# Mutating a minibinder against an HD domain-containing protein

The starting design is a 64-residue minibinder whose two helices, joined by an acidic loop, lie against a helical surface of an HD domain-containing protein from Liliopsida (monocots). All structures and binding outcomes here are computed predictions, not measurements.

Target sequence: MSIVEKFLEEMGLEEGQREEIVAIIKGMGFKNEVSKKYVVEPTLEFGVVQDADRLDAIGAIGIARCFTYGGSKNSTLHDPKILPRDNLSKEKYMSKDEKQTSINHFHEKLFKLKDMMKTEAGKKRAEKRHKFMEDFVAEFYEEWSGRA

Starting design: LADRILSILQRKRNELRQRLERKFFDDDDDDDEVYELIDAILLAISFIIVRQIIKEYNDDNDNN

Computed backbone of the complex, before any changes:
Amino acid sequence: MSIVEKFLEEMGLEEGQREEIVAIIKGMGFKNEVSKKYVVEPTLEFGVVQDADRLDAIGAIGIARCFTYGGSKNSTLHDPKILPRDNLSKEKYMSKDEKQTSINHFHEKLFKLKDMMKTEAGKKRAEKRHKFMEDFVAEFYEEWSGRA
Amino acid sequence: LADRILSILQRKRNELRQRLERKFFDDDDDDDEVYELIDAILLAISFIIVRQIIKEYNDDNDNN
């Protein structure tokens, strides 16, 4: 918390704005009591913020962030013996190797985000980014197999 | 309106994320809690930015 407040001061935000940001963050931490009040409203404000958050994870920058995160976790790029774990795979459970490859993250989460957009502007942007990621993943597998 | 807001948000969020990562990812920390904290800060600031944009849009319509 104090680190957050210090960062906000460095940005030049006024005390009222800083207090509001901290309150929003704390409200998210109180999920059992009030957090649902902060996320229930389907307003333009909520929709564009949620779309922006999801858009950050897809597309060219999203691809880069996916592998940067995988590198920070020492994840392997790909292992053909490790299949993506969609909802069905997770019910096979108990197989301990959760997430293990960075390329599987595309199938497990990133390819689903296009369909979660709340605004038409978000959908249009997400469709383009999704197509870009599909092409990237297809080429990744071609190169992995030696075919490209 | 939504498209204009998304354009501004994406640019601002990219810059803010870079600053947050430099602030919170010192050499040896890749904890999921730090990633979650950065996401929470980005979300909170995004709401404030959007509210400001909408307020300015409404004020401009009142004057013109």

In helix 1, binder Leu6 nestles among target Val48, Ala52, Leu55 and Ala121, while binder Arg13 forms salt bridges with target Asp53 and Asp56. Helix 2 runs from binder Tyr35, against target Tyr69 and Ser72, past target Ile21 and Val49, to binder Arg51, which pairs with target Glu20 and Glu45.

Each candidate adds binder mutations to the baseline, the best design so far, and is compared with it. Because mutations arrive together, explanations are inferences.

## Candidate 1

With p.Leu6Phe/p.Arg17Lys/p.Asp31Phe, the design is expected to be a weaker binder. Phe6 keeps leucine's contacts and Phe31 reaches target Ser72, but Lys17 loses the salt bridge to target Asp56 while staying near the like-charged Arg65. Binder Leu1 and Asp3 also lose packing, perhaps displaced by the larger ring at position 6. The baseline stays.

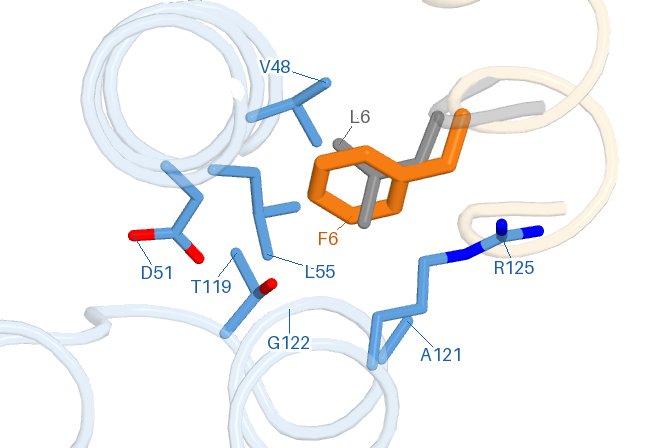
p.Leu6Phe near target Val48, Leu55 and Arg125, with the old side chain gray, the new one orange and target residues blue. Only one of the repeated predictions is pictured each time, with dashes for its possible hydrogen bonds; a bond that most other predictions lack is treated as absent in the text.

## Candidate 2

A much weaker binder is expected from p.Leu1Phe/p.Leu6Lys/p.Asp30Glu. Lys6 finds polar partners in target Asp51 and Thr119 but leaves Val48, Ala52 and Leu55, and Phe1 only grazes target Leu44. Glu30 adds packing on target Ser72. The new polar bonds probably cannot repay the lost hydrophobic contact, and the mutations are dropped.

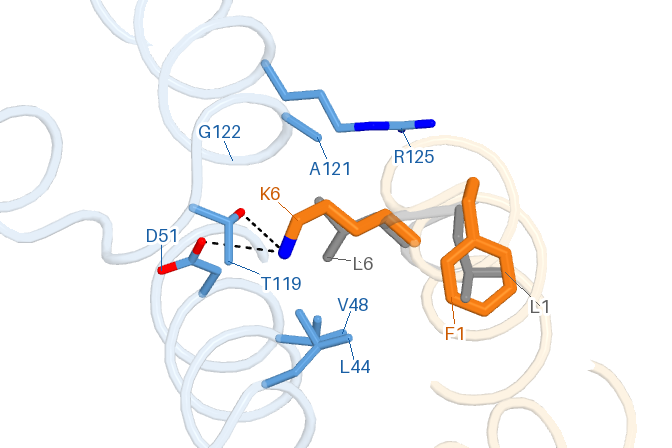
p.Leu6Lys and p.Leu1Phe with target Leu44, Val48, Asp51 and Thr119.

## Candidate 3

The p.Lys23Ala/p.Asp39Glu/p.Val50Ala/p.Arg51Lys candidate is expected to bind about as well as the baseline, which is retained. Ala23 gives up the salt bridge to target Glu10, Lys51 those to target Glu20 and Glu45, and Ala50 the packing on target Val48 and Val49. Either these contacts matter little, or gains such as Glu39 pairing with target Arg65 offset them.

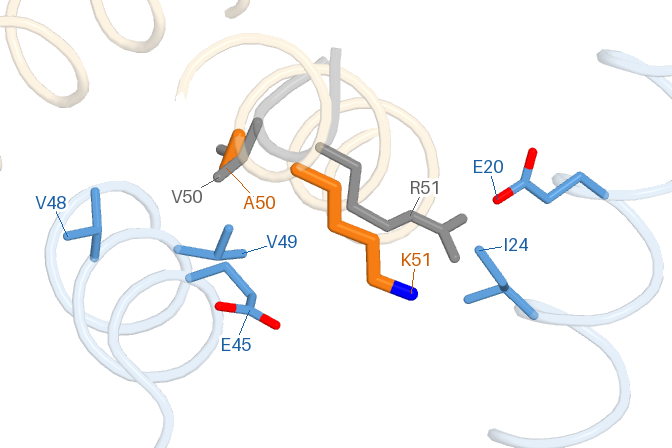
p.Val50Ala and p.Arg51Lys with target Glu20, Glu45, Val48 and Val49.

## Candidate 4

Combining p.Asp30Tyr/p.Ala40Glu/p.Ile48Leu gives what is expected to be a stronger binder. Where Ala40 rested on target Ile25, the longer Glu40 packs on Met28 and hydrogen-bonds to the target backbone at Gly29, Phe30 and Lys31. Backbone NH groups are natural partners for a carboxylate, so this is a plausible source of the gain. Tyr30 adds packing on target Ser72, and Leu48 keeps isoleucine's partners. All three mutations enter the baseline.

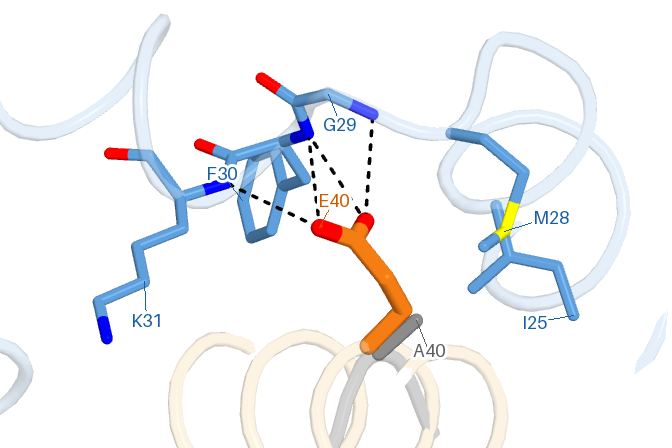
p.Ala40Glu beside target Ile25, Met28, Gly29, Phe30 and Lys31.

## Candidate 5

After p.Arg13Phe/p.Arg19His/p.Glu40Tyr, the expectation is a far weaker binder, and the baseline stands. No reliable binding arrangement emerges, so only the old contacts offer clues. Phenylalanine cannot replace Arg13's salt bridges to target Asp53 and Asp56, and tyrosine lacks the carboxylate that Glu40 offers the target backbone.

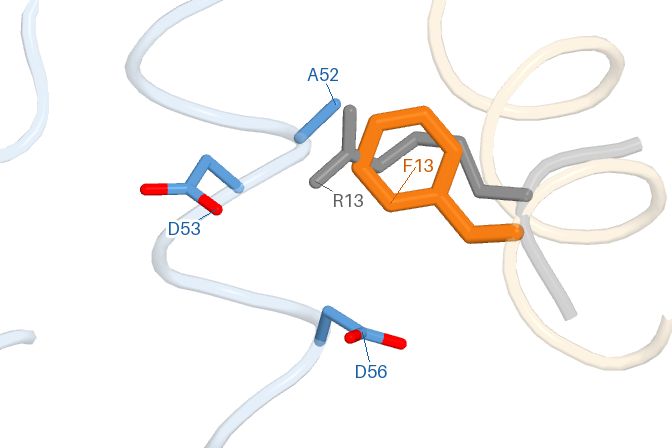
p.Arg13Phe with target Ala52, Asp53 and Asp56.

## Candidate 6

The set p.Ile5Trp/p.Arg17Ile/p.Leu37Phe/p.Ser46Ala is expected to make a much weaker binder and is discarded. Its placement on the target is uncertain. Tryptophan may be too bulky where Ile5 meets target Val48, and isoleucine cannot pair with target Asp56 as Arg17 does.

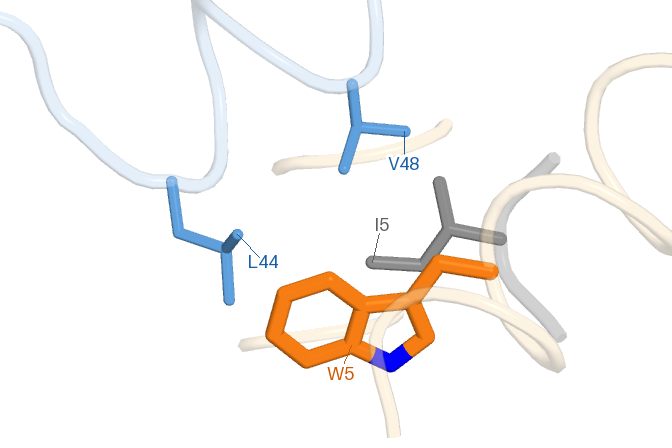
p.Ile5Trp beside target Leu44 and Val48.

## Candidate 7

Carrying p.Ala2Leu/p.Leu6Glu/p.Tyr30Leu/p.Glu40Gln, this candidate is expected to be a far weaker binder. Glu6 pairs with target Arg125 but sits near the like-charged Asp51 and abandons Val48, Ala52 and Leu55. Gln40 loses the bonds to the target backbone, and Leu30 scarcely reaches target Ser72 and Lys73. Leu2's new packing on target Leu44 appears small compensation. The baseline is unchanged.

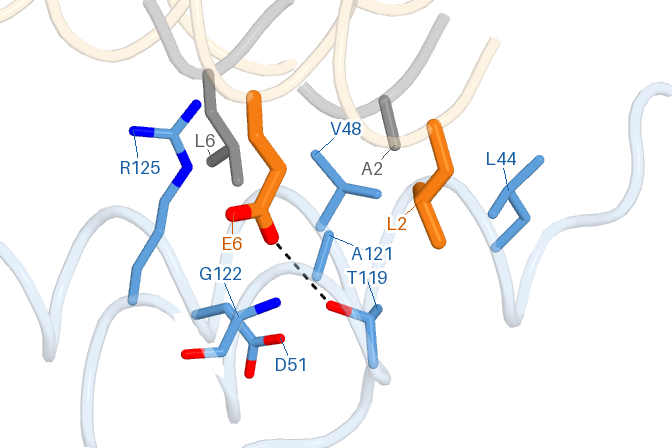
p.Leu6Glu and p.Ala2Leu with target Leu44, Val48, Asp51 and Arg125.

## Candidate 8

Introducing p.Leu1Lys/p.Arg13Val/p.Lys23Ile/p.Glu36Ile is expected to weaken binding greatly, so none is kept. Short, neutral Val13 loses the salt bridges to target Asp53 and Asp56, and Lys1 leaves target Leu44. Ile23 still lies on target Phe7 but cannot pair with Glu10. Candidate 3 tolerates that last loss, making position 13 the likelier cause.

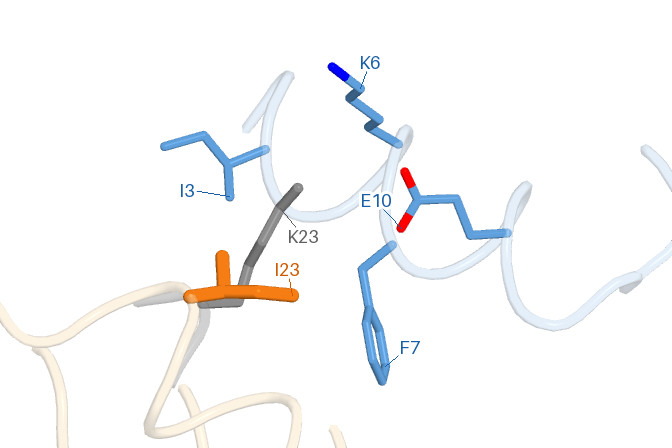
p.Lys23Ile with target Ile3, Lys6, Phe7 and Glu10.

## Candidate 9

For p.Leu9Met/p.Arg13Lys/p.Ile45Val/p.Ser46Ile, a much weaker binder is expected, with no dependable position on the target. Lys13 preserves the charge but lacks arginine's broad guanidinium group, which may be needed to span target Asp53 and Asp56. The smaller Val45 might also fall short of target Met11. The baseline remains.

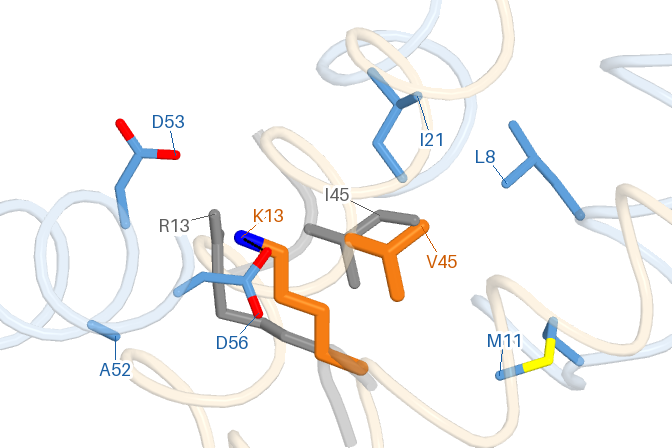
p.Arg13Lys and p.Ile45Val with target Met11, Ile21, Asp53 and Asp56.

## Candidate 10

The mutations p.Leu9Phe/p.Asp31Ser/p.Tyr35Leu/p.Ile54Tyr are expected to yield a far weaker binder and are set aside. Phe9 and Tyr54 keep their predecessors' partners. Leu35 still touches target Tyr69 but has no hydroxyl to bond with Ser72, and binder Glu40 loses part of its hold around target Met28 and Phe30. These modest changes do not fully explain so large a drop.

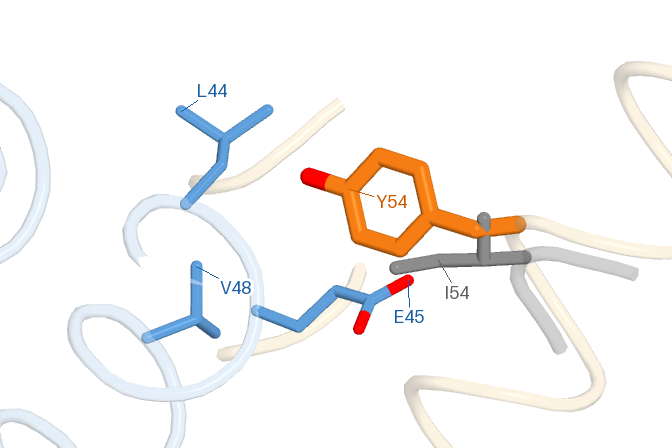
p.Ile54Tyr with target Leu44, Glu45 and Val48.

## Candidate 11

With p.Leu6Ile/p.Gln10Leu/p.Leu43Ile/p.Glu56Gln, a stronger binder is expected. Leu10 trades glutamine's hydrogen bond to target Arg129 for packing on Ala52, Leu55 and Arg125. That covers surface vacated by Ile6, which retains target Val48 and Ala121, and binder Leu9 gains target Val48 and Val49.

Sharing this hydrophobic patch along helix 1 may outweigh the losses: Ile43 keeps only target Asp53, binder Arg17 parts from target Asp56, and binder Glu40 from target Phe30. Gln56 makes no lasting contact. All four mutations join the baseline.

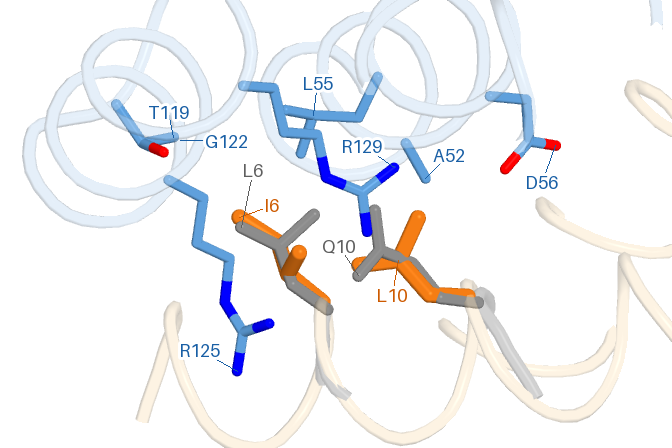
p.Leu6Ile and p.Gln10Leu with target Ala52, Leu55, Arg125 and Arg129.

## Candidate 12

The design bearing p.Arg17Gly/p.Tyr35Leu/p.Leu37Met/p.Ala44Val is expected to be a much weaker binder. Gly17 loses target Arg65 and may loosen helix 1, since glycine favors flexibility. Leu35 again forfeits the hydrogen bond to target Ser72, and Met37 leaves target Val4. Val44 keeps alanine's partners, target Ile21 and Ile24. The baseline holds.

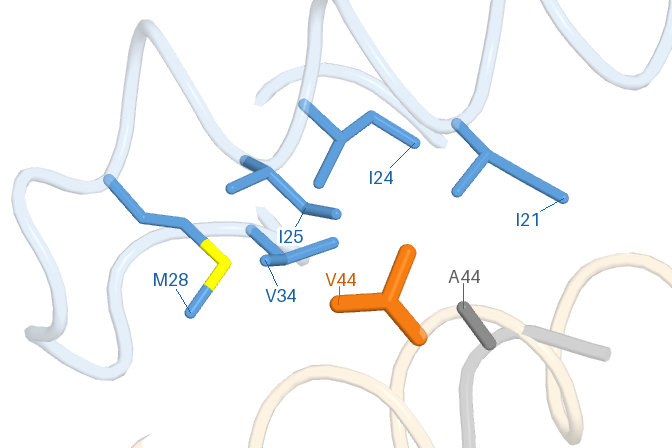
p.Ala44Val with target Ile21, Ile24 and Ile25.

## Candidate 13

Far weaker binding is expected from p.Ala2Lys/p.Arg17Gln/p.Asp32Ala/p.Tyr35Lys, and the set is rejected. Lys2 gains packing around target Leu44, and Gln17 hydrogen-bonds to target Arg65. However, Ala32 and Lys35 give up their contacts with target Tyr69, Ser72 and Lys73, and Lys35 approaches the like-charged target Lys109. Releasing this end of helix 2 probably dominates.

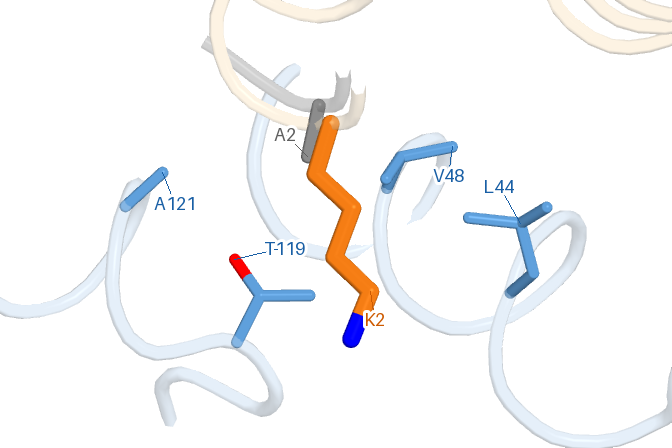
p.Ala2Lys with target Leu44, Val48 and Thr119.

## Candidate 14

Neither a stronger nor a weaker binder is expected from p.Leu37Phe/p.Ala44Gly/p.Leu48Phe, so the baseline stays. Phe37 extends to target Ile3 and Phe48 to target Gln17, while Gly44 largely withdraws from target Ile21 and Ile24, and binder Arg51 loses its salt bridge to target Glu20. Gains and losses may cancel.

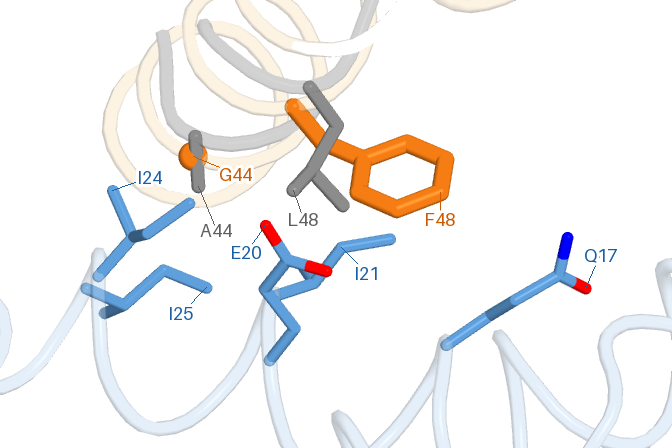
p.Leu48Phe and p.Ala44Gly with target Gln17, Glu20, Ile21 and Ile24.

## Candidate 15

Applying p.Asp3Leu/p.Phe24His/p.Tyr35Ile/p.Ser46Val is expected to leave a much weaker binder, and nothing carries forward. The complex cannot be modelled with confidence. Leucine cannot form Asp3's salt bridge to target Arg125, histidine is more polar than Phe24 against target Ile3, and isoleucine lacks Tyr35's ring and hydroxyl. Any of these could contribute.

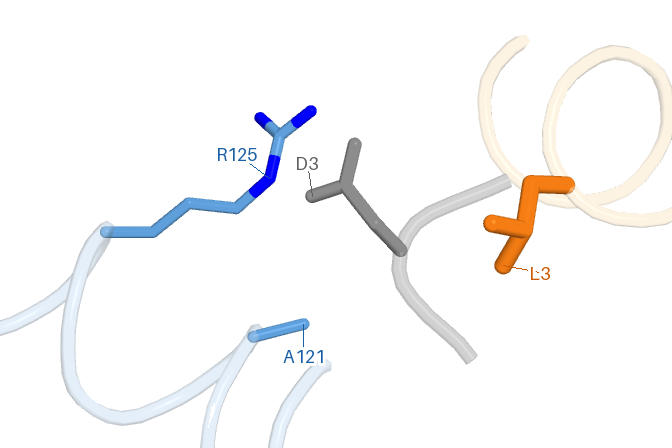
p.Asp3Leu, with the variant laid onto the earlier design's pose, near target Ala121 and Arg125.

## Candidate 16

The p.Ala2Arg/p.Leu10Phe/p.Arg13Gln/p.Lys23Ser candidate is expected to be a far weaker binder, with no trustworthy bound structure. Neutral Gln13 cannot form salt bridges with target Asp53 and Asp56, and phenylalanine may crowd the space Leu10 fills beside target Leu55. The baseline is kept.

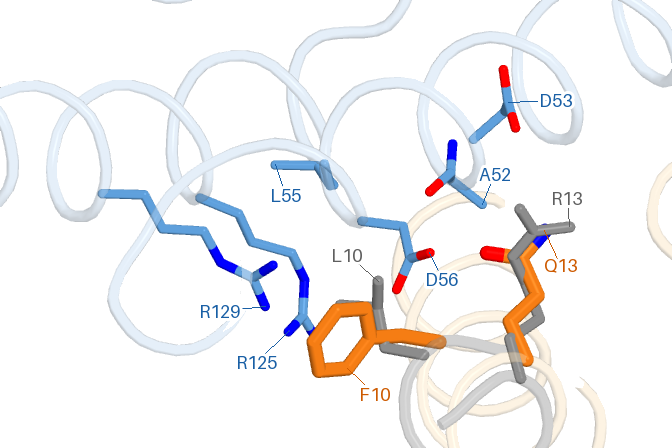
p.Leu10Phe and p.Arg13Gln with target Ala52, Asp53, Leu55 and Asp56.

## Candidate 17

From p.Leu37Ile/p.Ile45Met/p.Val50Asn comes what is expected to be a weaker binder. Ile37 shifts from target Val4 to Ile3, and Met45 from target Ile21 to Met11. Asn50 hydrogen-bonds to the target backbone at Leu44 and Glu45 but leaves Val48, and binder Arg51 loses its salt bridge to target Glu45. A polar group may fit this hydrophobic spot poorly. The mutations are not adopted.

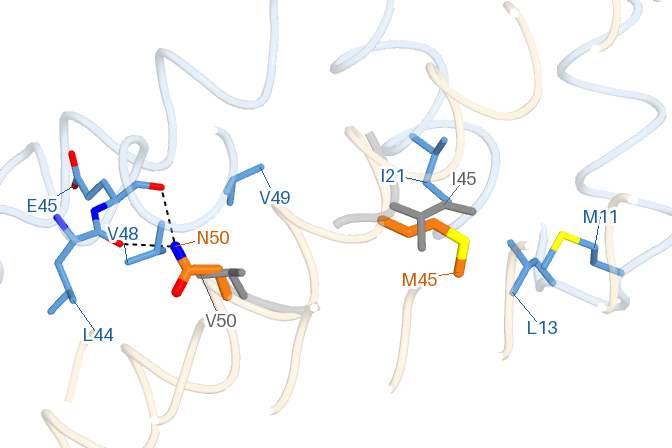
p.Val50Asn and p.Ile45Met with target Met11, Ile21, Leu44, Glu45 and Val48.

## The final design

Candidate 11 is the best overall, carrying p.Leu6Ile/p.Gln10Leu/p.Asp30Tyr/p.Ala40Glu/p.Leu43Ile/p.Ile48Leu/p.Glu56Gln. It is expected to be a much stronger binder than the starting design, and its interface is predicted with confidence.

Final design: LADRIISILLRKRNELRQRLERKFFDDDDYDDEVYELIDEILIAISFLIVRQIIKQYNDDNDNN

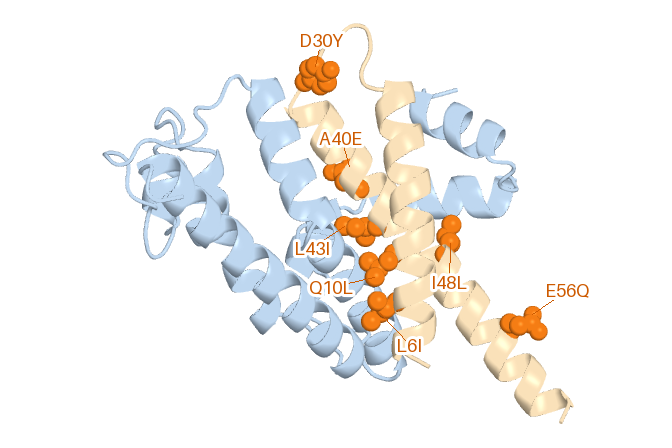
The final complex, with the target pale blue, the binder pale orange and side chains that differ from the start as orange spheres.

## What this target wants from a binder

The predictions favor medium-sized aliphatic side chains at binder positions 5, 6, 9 and 10, covering target Val48, Val49, Ala52, Leu55 and Ala121. Candidates with a charge at position 6, or an aromatic ring at any of these positions, are all expected to bind more weakly.

They also favor two polar anchors. Binder Arg13 pairs with target Asp53 and Asp56, and binder Tyr35, alongside Tyr30 and Asp32, holds the target's Tyr69, Ser72 and Lys73 patch. Every candidate replacing Arg13 or Tyr35 fares far worse, though always with other mutations present. Binder Arg17 and Glu40 also seem worth keeping, although their final contacts do not clearly show why: Arg17 lies against target Arg65, and Glu40 packs on target Ile25 and Met28 without its earlier backbone bonds.

Along the rest of helix 2, the predictions favor hydrophobic side chains facing target Val4, Ile21, Ile24 and Val48, with some freedom in size at binder positions 37, 44, 48 and 50. The salt bridges of binder Lys23 and Arg51 look more negotiable. The moves to avoid are removing either anchor and trading hydrophobic packing for new polar bonds.